Student: The target is a thiamine-binding protein domain-containing protein, possibly a single domain of it: MINASVAIQVLPSVEGKDVIRVVDKVIQYLKSSGLNVYVGPFETTIEGEYDQLMEMVKRCQLICIEEGAPSVMSYVKISYRPEGGILTIDEKVTKHHQ

The starting nanobody, numbered sequentially like the target, is: ELQLVESGGGLVQAGGSLTVSCAASGFTFSIRDMGWSRQAPGKERELVAAINSFGITNYADTVKGRFTISRDNAKNTLYLQMNSLKPEDTAMYYCAKLDKGNTLEGAYWGQGTQVTVSG

Co-folded model of the target and the binder:
Amino acid sequence: MINASVAIQVLPSVEGKDVIRVVDKVIQYLKSSGLNVYVGPFETTIEGEYDQLMEMVKRCQLICIEEGAPSVMSYVKISYRPEGGILTIDEKVTKHHQ
Amino acid sequence: ELQLVESGGGLVQAGGSLTVSCAASGFTFSIRDMGWSRQAPGKERELVAAINSFGITNYADTVKGRFTISRDNAKNTLYLQMNSLKPEDTAMYYCAKLDKGNTLEGAYWGQGTQVTVSG
Repeated sequence: MINASVAIQVLPSVEGKDVIRVVDKVIQYLKSSGLNVYVGPFETTIEGEYDQLMEMVKRCQLICIEEGAPSVMSYVKISYRPEGGILTIDEKVTKHHQ
Repeated sequence: ELQLVESGGGLVQAGGSLTVSCAASGFTFSIRDMGWSRQAPGKERELVAAINSFGITNYADTVKGRFTISRDNAKNTLYLQMNSLKPEDTAMYYCAKLDKGNTLEGAYWGQGTQVTVSG
């Protein structure tokens, strides 16, 4: 059940152009999940099951560290509805195309 | 330090099966895309199977349906189950830590394990 959404922006403490490489690794990780992922200009939004999304937030930060950042700051927004869940992007889009 | 140690190679008859494995250390295995590449004499190295950190797999057309890649993140171990083996599968098989999924660009690989398929 899709019961949560997360927007995450990682800010790895790396020099100049290397920030783009590290952030792209994080975005590639998120996109490889098979979940609905929206890459925005400031953050990437994912929808899914709450526990899986929290693990993915952790892993985004671990990726930054493994890519050579000595530290990372993250901005995270979480929407969570354990009962009844949230509407997916696909469910909203299906309504408009039927 | 970063290590990938392949094992399980050997001689097998055509049509047979073999599993090779890779023990990984020195990095966070659970967040990395992993793969198996192979190189036969006189041929270029080929990525035959890849698996991302979510368990999503990709295979070369030459092995699709015959090879299965899997991972055990708790044991930091990567596997390749090879079925219906053919003489043309004879190669040195390398475990790979992938920089980008589904490609060997920037990859790190181990020493390899020899798989020989006799007709």

All structures and outcomes here are computed predictions, and none has been confirmed by experiment.

The first round is T28Y. In CDR1, the binder's Thr28 rests against the target's Glu66 and makes a backbone hydrogen bond to it. What does tyrosine do?

Tutor: Predicted binding is essentially unchanged, so the starting design remains the parent, the best design so far. Tyr28 keeps the hydrogen bond and lies against the target's Leu62, Ile65 and Glu66. Touching more of the target does not automatically help.

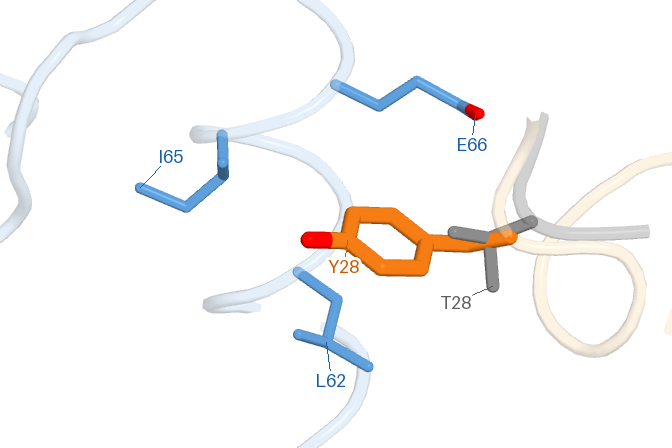
T28Y beside target Leu62, Ile65 and Glu66, with the old side chain gray, the new one orange and target residues blue. In every panel, a dashed line is a polar contact in that particular model; the text goes by what most predictions agree on, which may be fewer bonds.

Student: What about R32Y+D33N+S53A? The binder's Arg32 forms salt bridges with target Glu66 and Glu67, its Asp33 has no steady partner, and its Ser53 grazes target Tyr29 and Arg59.

Tutor: This variant is expected to be a weaker binder, and the model cannot place it reliably. Tyrosine cannot form those salt bridges, but with three swaps together, none can be singled out.

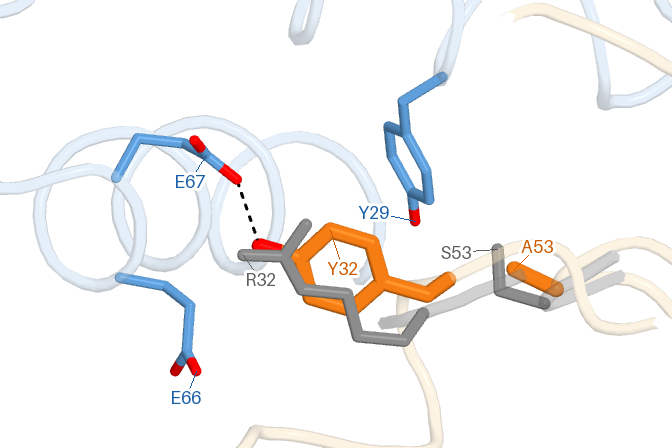
R32Y and S53A with target Tyr29, Glu66 and Glu67.

Student: F27R+R32N+K100F also replaces Arg32. The binder's Phe27 only brushes target Glu66, and its Lys100, in CDR3, makes no lasting contact. How does that fare?

Tutor: Predicted binding is reduced, with no dependable arrangement of the complex. Removing the positive charge beside two target glutamates may contribute, though the other swaps could matter as much.

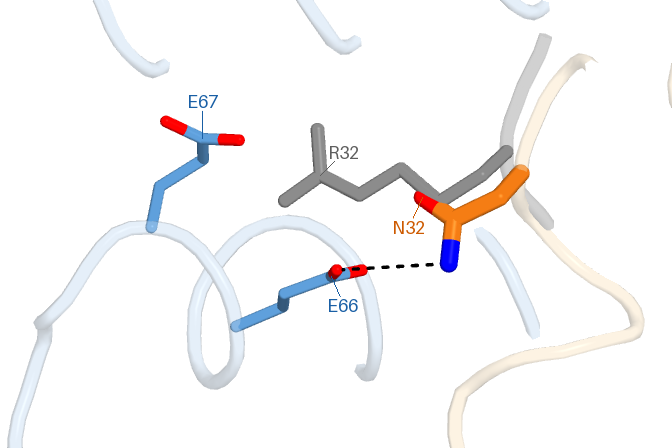
R32N with target Glu66 and Glu67.

Student: And S53D alone, at the CDR2 serine that grazes target Tyr29 and Arg59?

Tutor: It is predicted to weaken binding. One might expect aspartate to pair with Arg59, but no trustworthy structure emerges to support that. Perhaps a charged group is hard to accommodate so near the Tyr29 ring.

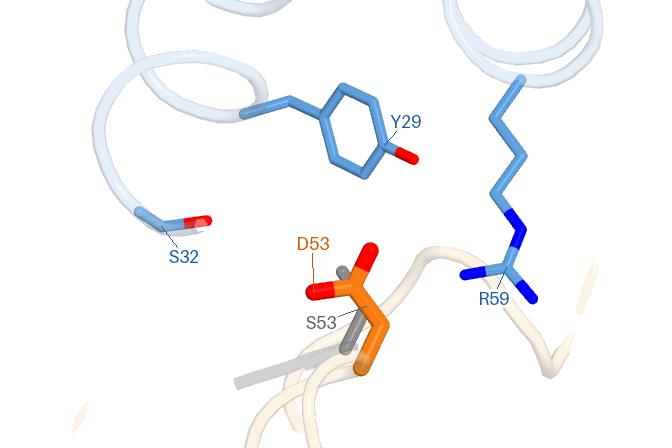
S53D with target Tyr29, Ser32 and Arg59.

Student: S30E changes a CDR1 serine that just reaches target Arg59. What happens there?

Tutor: The swap is predicted to strengthen binding, and this design becomes the parent. Glu30 forms salt bridges with Lys58 and Arg59 on a target helix. Reaching both positive charges probably outweighs repulsion from the target's nearby Glu55.

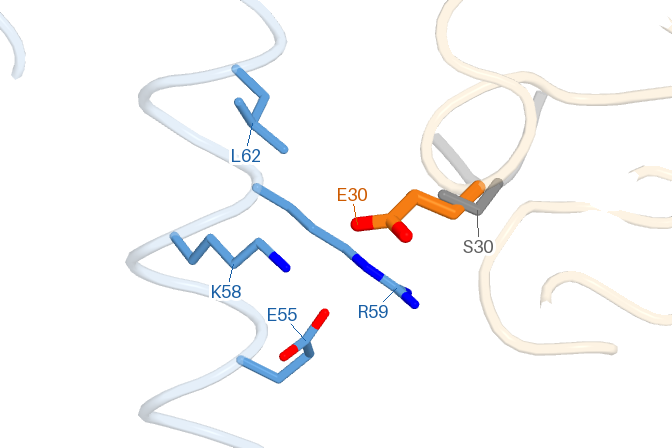
S30E with target Glu55, Lys58, Arg59 and Leu62.

Student: Next is I56Q, in CDR2, where the binder's Ile56 sits against target Ser33.

Tutor: By the model, that design is less likely to bind than the parent. Gln56 only skims the target's Ser32, Ser33 and Gly34. Glutamine may fit this spot less well, though such light contacts explain little.

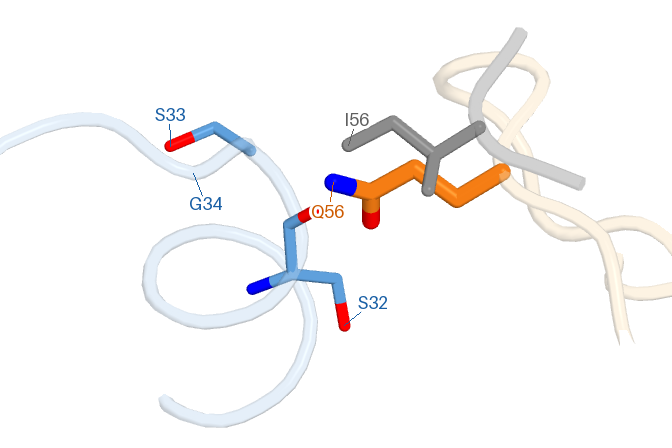
I56Q with target Ser32, Ser33 and Gly34.

Student: What of N52S? The binder's Asn52, in the same loop, hydrogen-bonds to the backbone of target Ser32.

Tutor: It is predicted to destabilize the complex severely, and the nanobody has no well-defined position. Serine can also form hydrogen bonds, but it is shorter and probably cannot span the distance to that backbone.

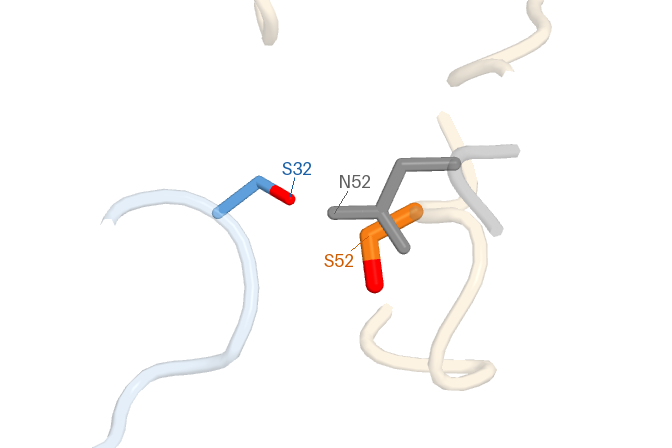
N52S with target Ser32.

Student: Then comes F27I+E30N+I56L. In the parent, Phe27 brushes target Glu66, Glu30 pairs with target Lys58 and Arg59, and Ile56 lies by target Ser33.

Tutor: Predicted binding is greatly reduced, and the new contacts cannot be read with confidence. Neutral asparagine gives up the Glu30 salt bridges, a plausible cause that this round cannot separate from the other swaps.

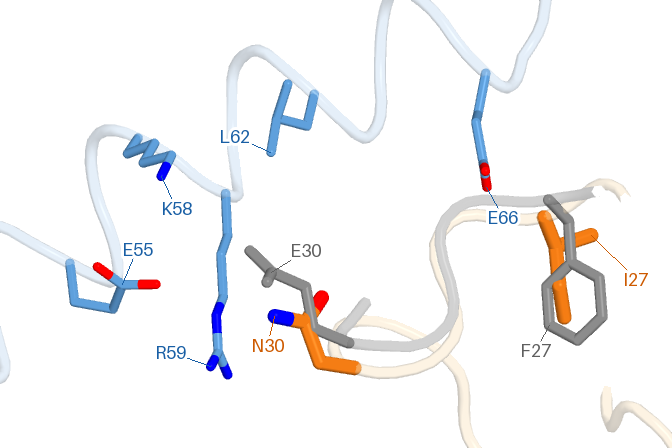
E30N and F27I with target Glu55, Lys58, Arg59, Leu62 and Glu66.

Student: How about F54H? Phe54, in CDR2, nestles among the target's Tyr29, Ser32, Ser33 and Met56.

Tutor: The histidine variant is expected to be a far weaker binder. The model settles on no clear complex. Histidine keeps a flat ring but is smaller and more polar, which likely suits the Tyr29 and Met56 surface poorly.

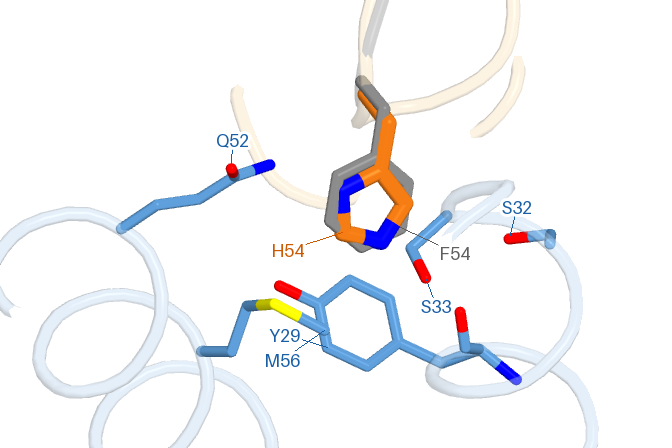
F54H laid onto the parent's pose, with target Tyr29, Ser32, Ser33, Gln52 and Met56.

Student: And F54N, replacing that same phenylalanine with an amide?

Tutor: That is predicted to weaken binding sharply too, again without a reliable placement. Asparagine could in principle hydrogen-bond to the target's serines, but it lacks the broad nonpolar face this patch seems to need.

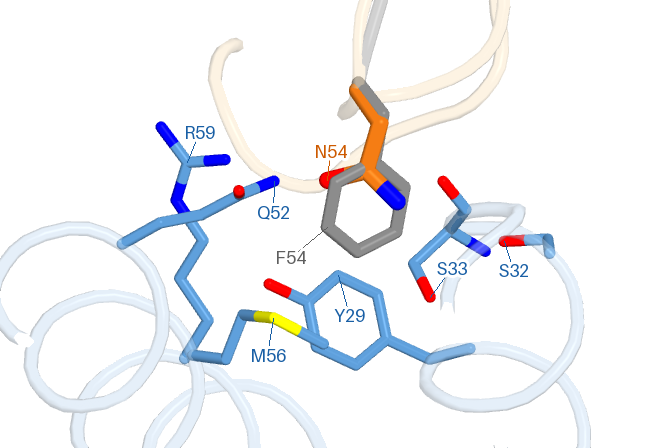
F54N superimposed on the parent's pose, with target Tyr29, Ser32, Ser33, Gln52, Met56 and Arg59.

Student: F54V puts a nonpolar side chain there. What does the model say?

Tutor: It finds the design much less likely to bind, and leaves its position uncertain. Valine is hydrophobic but short and branched. Together, these swaps suggest that the site needs phenylalanine's combination of size, flatness and nonpolar character.

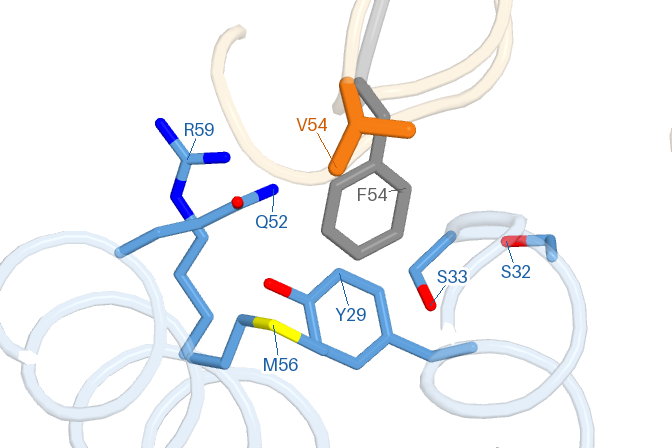
F54V laid onto the parent's pose, with target Tyr29, Ser32, Ser33, Gln52, Met56 and Arg59.

Student: D99S is in CDR3, where Asp99 meets target Lys25 through a salt bridge and a backbone hydrogen bond. What follows?

Tutor: Predicted binding is reduced, and no convincing bound structure appears. Serine might preserve a backbone bond but cannot supply the negative charge, so the salt bridge is the likely loss.

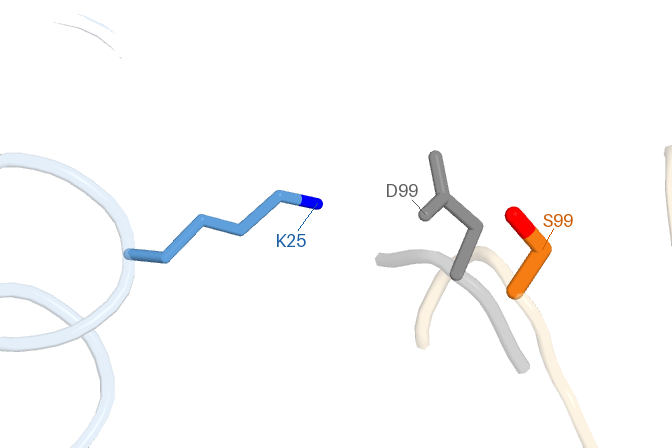
D99S with target Lys25.

Student: What about E30D+R32Y+D99G? The parent's Glu30 pairs with target Lys58 and Arg59, its Arg32 with target Glu67, and its Asp99 with target Lys25.

Tutor: The combination is predicted to destabilize the complex greatly, leaving the contacts unresolved. It shortens one charged side chain and removes two other charges, so several salt bridges may fail together. Each swap's share is unknown.

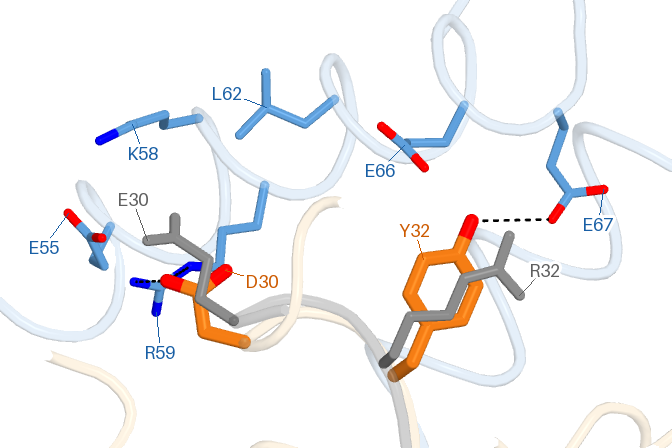
E30D and R32Y with target Glu55, Lys58, Arg59, Leu62, Glu66 and Glu67.

Student: The parent still carries only S30E, and its Thr28 hydrogen-bonds to target Glu66. What does T28S do?

Tutor: The result is expected to be a weaker binder. Ser28 makes a backbone hydrogen bond to Glu66, but the binder's Glu30 loses its salt bridge with target Arg59. Threonine's extra methyl group may help hold the loop in position.

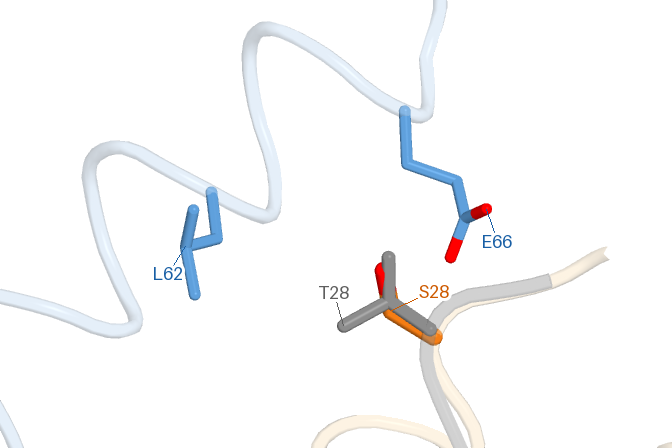
T28S with target Leu62 and Glu66.

Student: And T28I, at that same threonine beside target Glu66?

Tutor: Predicted binding is improved, making this the new parent. Ile28 makes the backbone hydrogen bond to Glu66 and presses against both that residue and target Leu62. Since tyrosine also reaches Leu62 without benefit, the advantage probably lies in shape: isoleucine branches near the backbone like threonine while adding nonpolar surface.

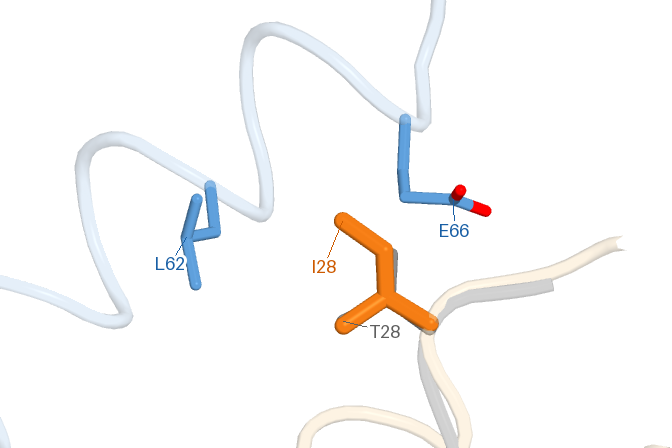
T28I with target Leu62 and Glu66.

Student: Next is D33N+S53P+I56K. In this parent, Asp33 has no steady partner, Ser53 makes a backbone hydrogen bond to target Arg59, and Ile56 lightly contacts target Ser32 and Ser33.

Tutor: Together they are predicted to stabilize the complex, and all three are carried forward. Pro53 keeps the bond to Arg59 and leans on target Tyr29, while the binder's Asn33 and Lys56 make no consistent contact. Proline may add a snug fit and stiffen CDR2, but the gain belongs to the set.

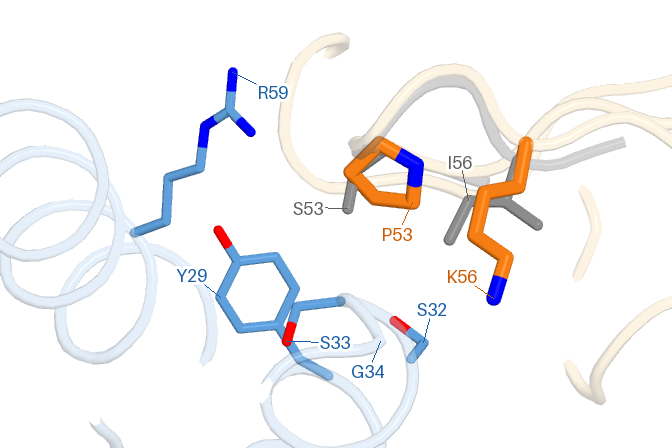
S53P and I56K with target Tyr29, Ser32, Ser33, Gly34 and Arg59.

Student: What does R32Y do by itself? The parent's Arg32 has salt bridges to target Glu66 and Glu67.

Tutor: This design is expected to be a stronger binder and takes over as parent. Tyr32 hydrogen-bonds to Glu66 and lies against it, a fit that apparently more than replaces the salt bridges. The earlier combinations containing R32Y may have suffered from their other swaps or their different parents.

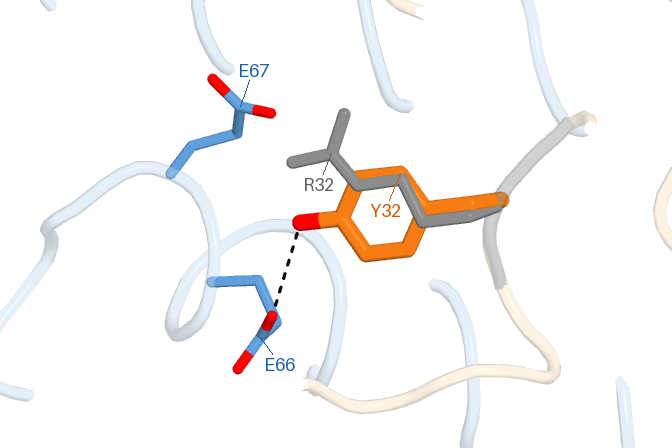
R32Y with target Glu66 and Glu67.

Student: How about F27G, where the binder's Phe27 makes only glancing contact with target Glu66?

Tutor: Predicted binding is about the same, so the parent stays. Gly27 has no steady contact, and the binder's Lys97 gains a salt bridge with Glu66. Its Ile28 and Glu30 stop nestling against target Glu66 and Arg59, respectively, and its Asp99 is no longer near the like charge of target Glu67. These shifts may cancel out.

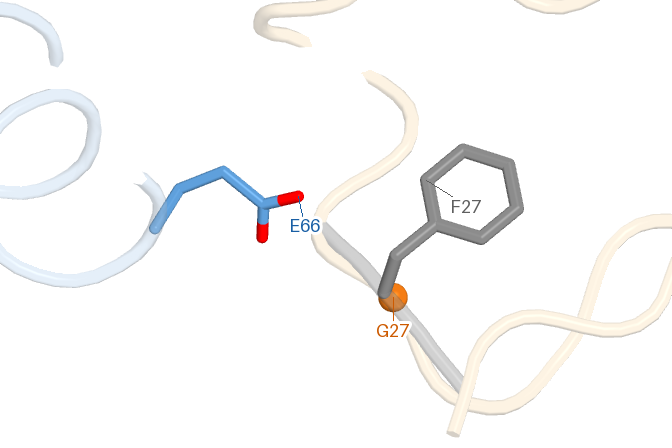
F27G with target Glu66.

Student: And Y32W? The parent's Tyr32 both hydrogen-bonds to target Glu66 and rests against it.

Tutor: Tryptophan is predicted to weaken binding, so tyrosine stays. Trp32 still hydrogen-bonds to Glu66 but loses the close packing, perhaps because its larger ring system cannot sit the same way.

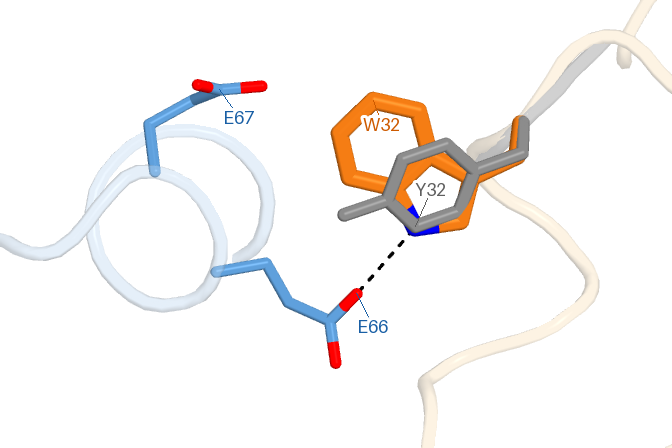
Y32W with target Glu66 and Glu67.

Student: Which design ranks highest overall?

Tutor: The one carrying T28I+S30E+R32Y+D33N+S53P+I56K. It is expected to be a much stronger binder than the start, with moderate confidence in its modelled interface. Its sequence is: ELQLVESGGGLVQAGGSLTVSCAASGFIFEIYNMGWSRQAPGKERELVAAINPFGKTNYADTVKGRFTISRDNAKNTLYLQMNSLKPEDTAMYYCAKLDKGNTLEGAYWGQGTQVTVSG

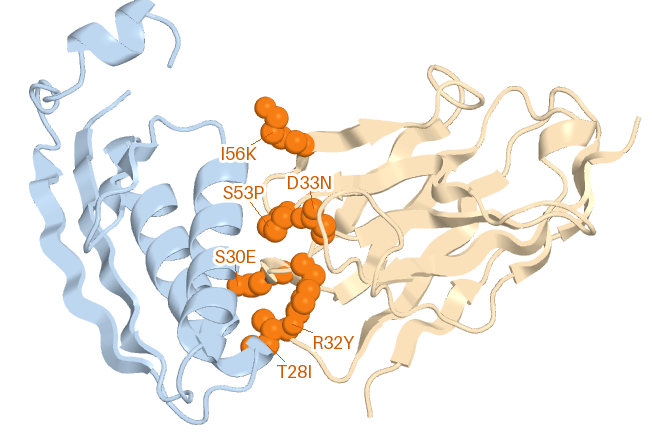
The whole final complex, with the target pale blue, the binder pale orange and side chains that differ from the start as orange spheres.

Student: So what does this target want from a binder?

Tutor: The predictions favor close packing on its helices, supported by well-placed acidic side chains. In CDR1, that means a branched, nonpolar Ile28 against target Leu62, Glu30 reaching target Lys58 and Arg59, and Tyr32 offering target Glu66 both a ring and a hydrogen bond. The binder's Ile31 covers target Arg59, Leu62, Ile63 and Glu66, though no swap tests it.

In CDR2, they favor Asn52 for the backbone of target Ser32 and the large nonpolar ring of Phe54 for target Tyr29 and Met56. Pro53 fits between those binder residues, although its support comes only from a combined swap. In CDR3, they favor a negative Asp99 facing target Lys25.

Above all, the predictions argue against shortening the binder's Asn52 or making its Phe54 smaller or more polar. They also disfavor serine at binder positions 28 and 99, tryptophan at 32, aspartate at 53 and glutamine at 56.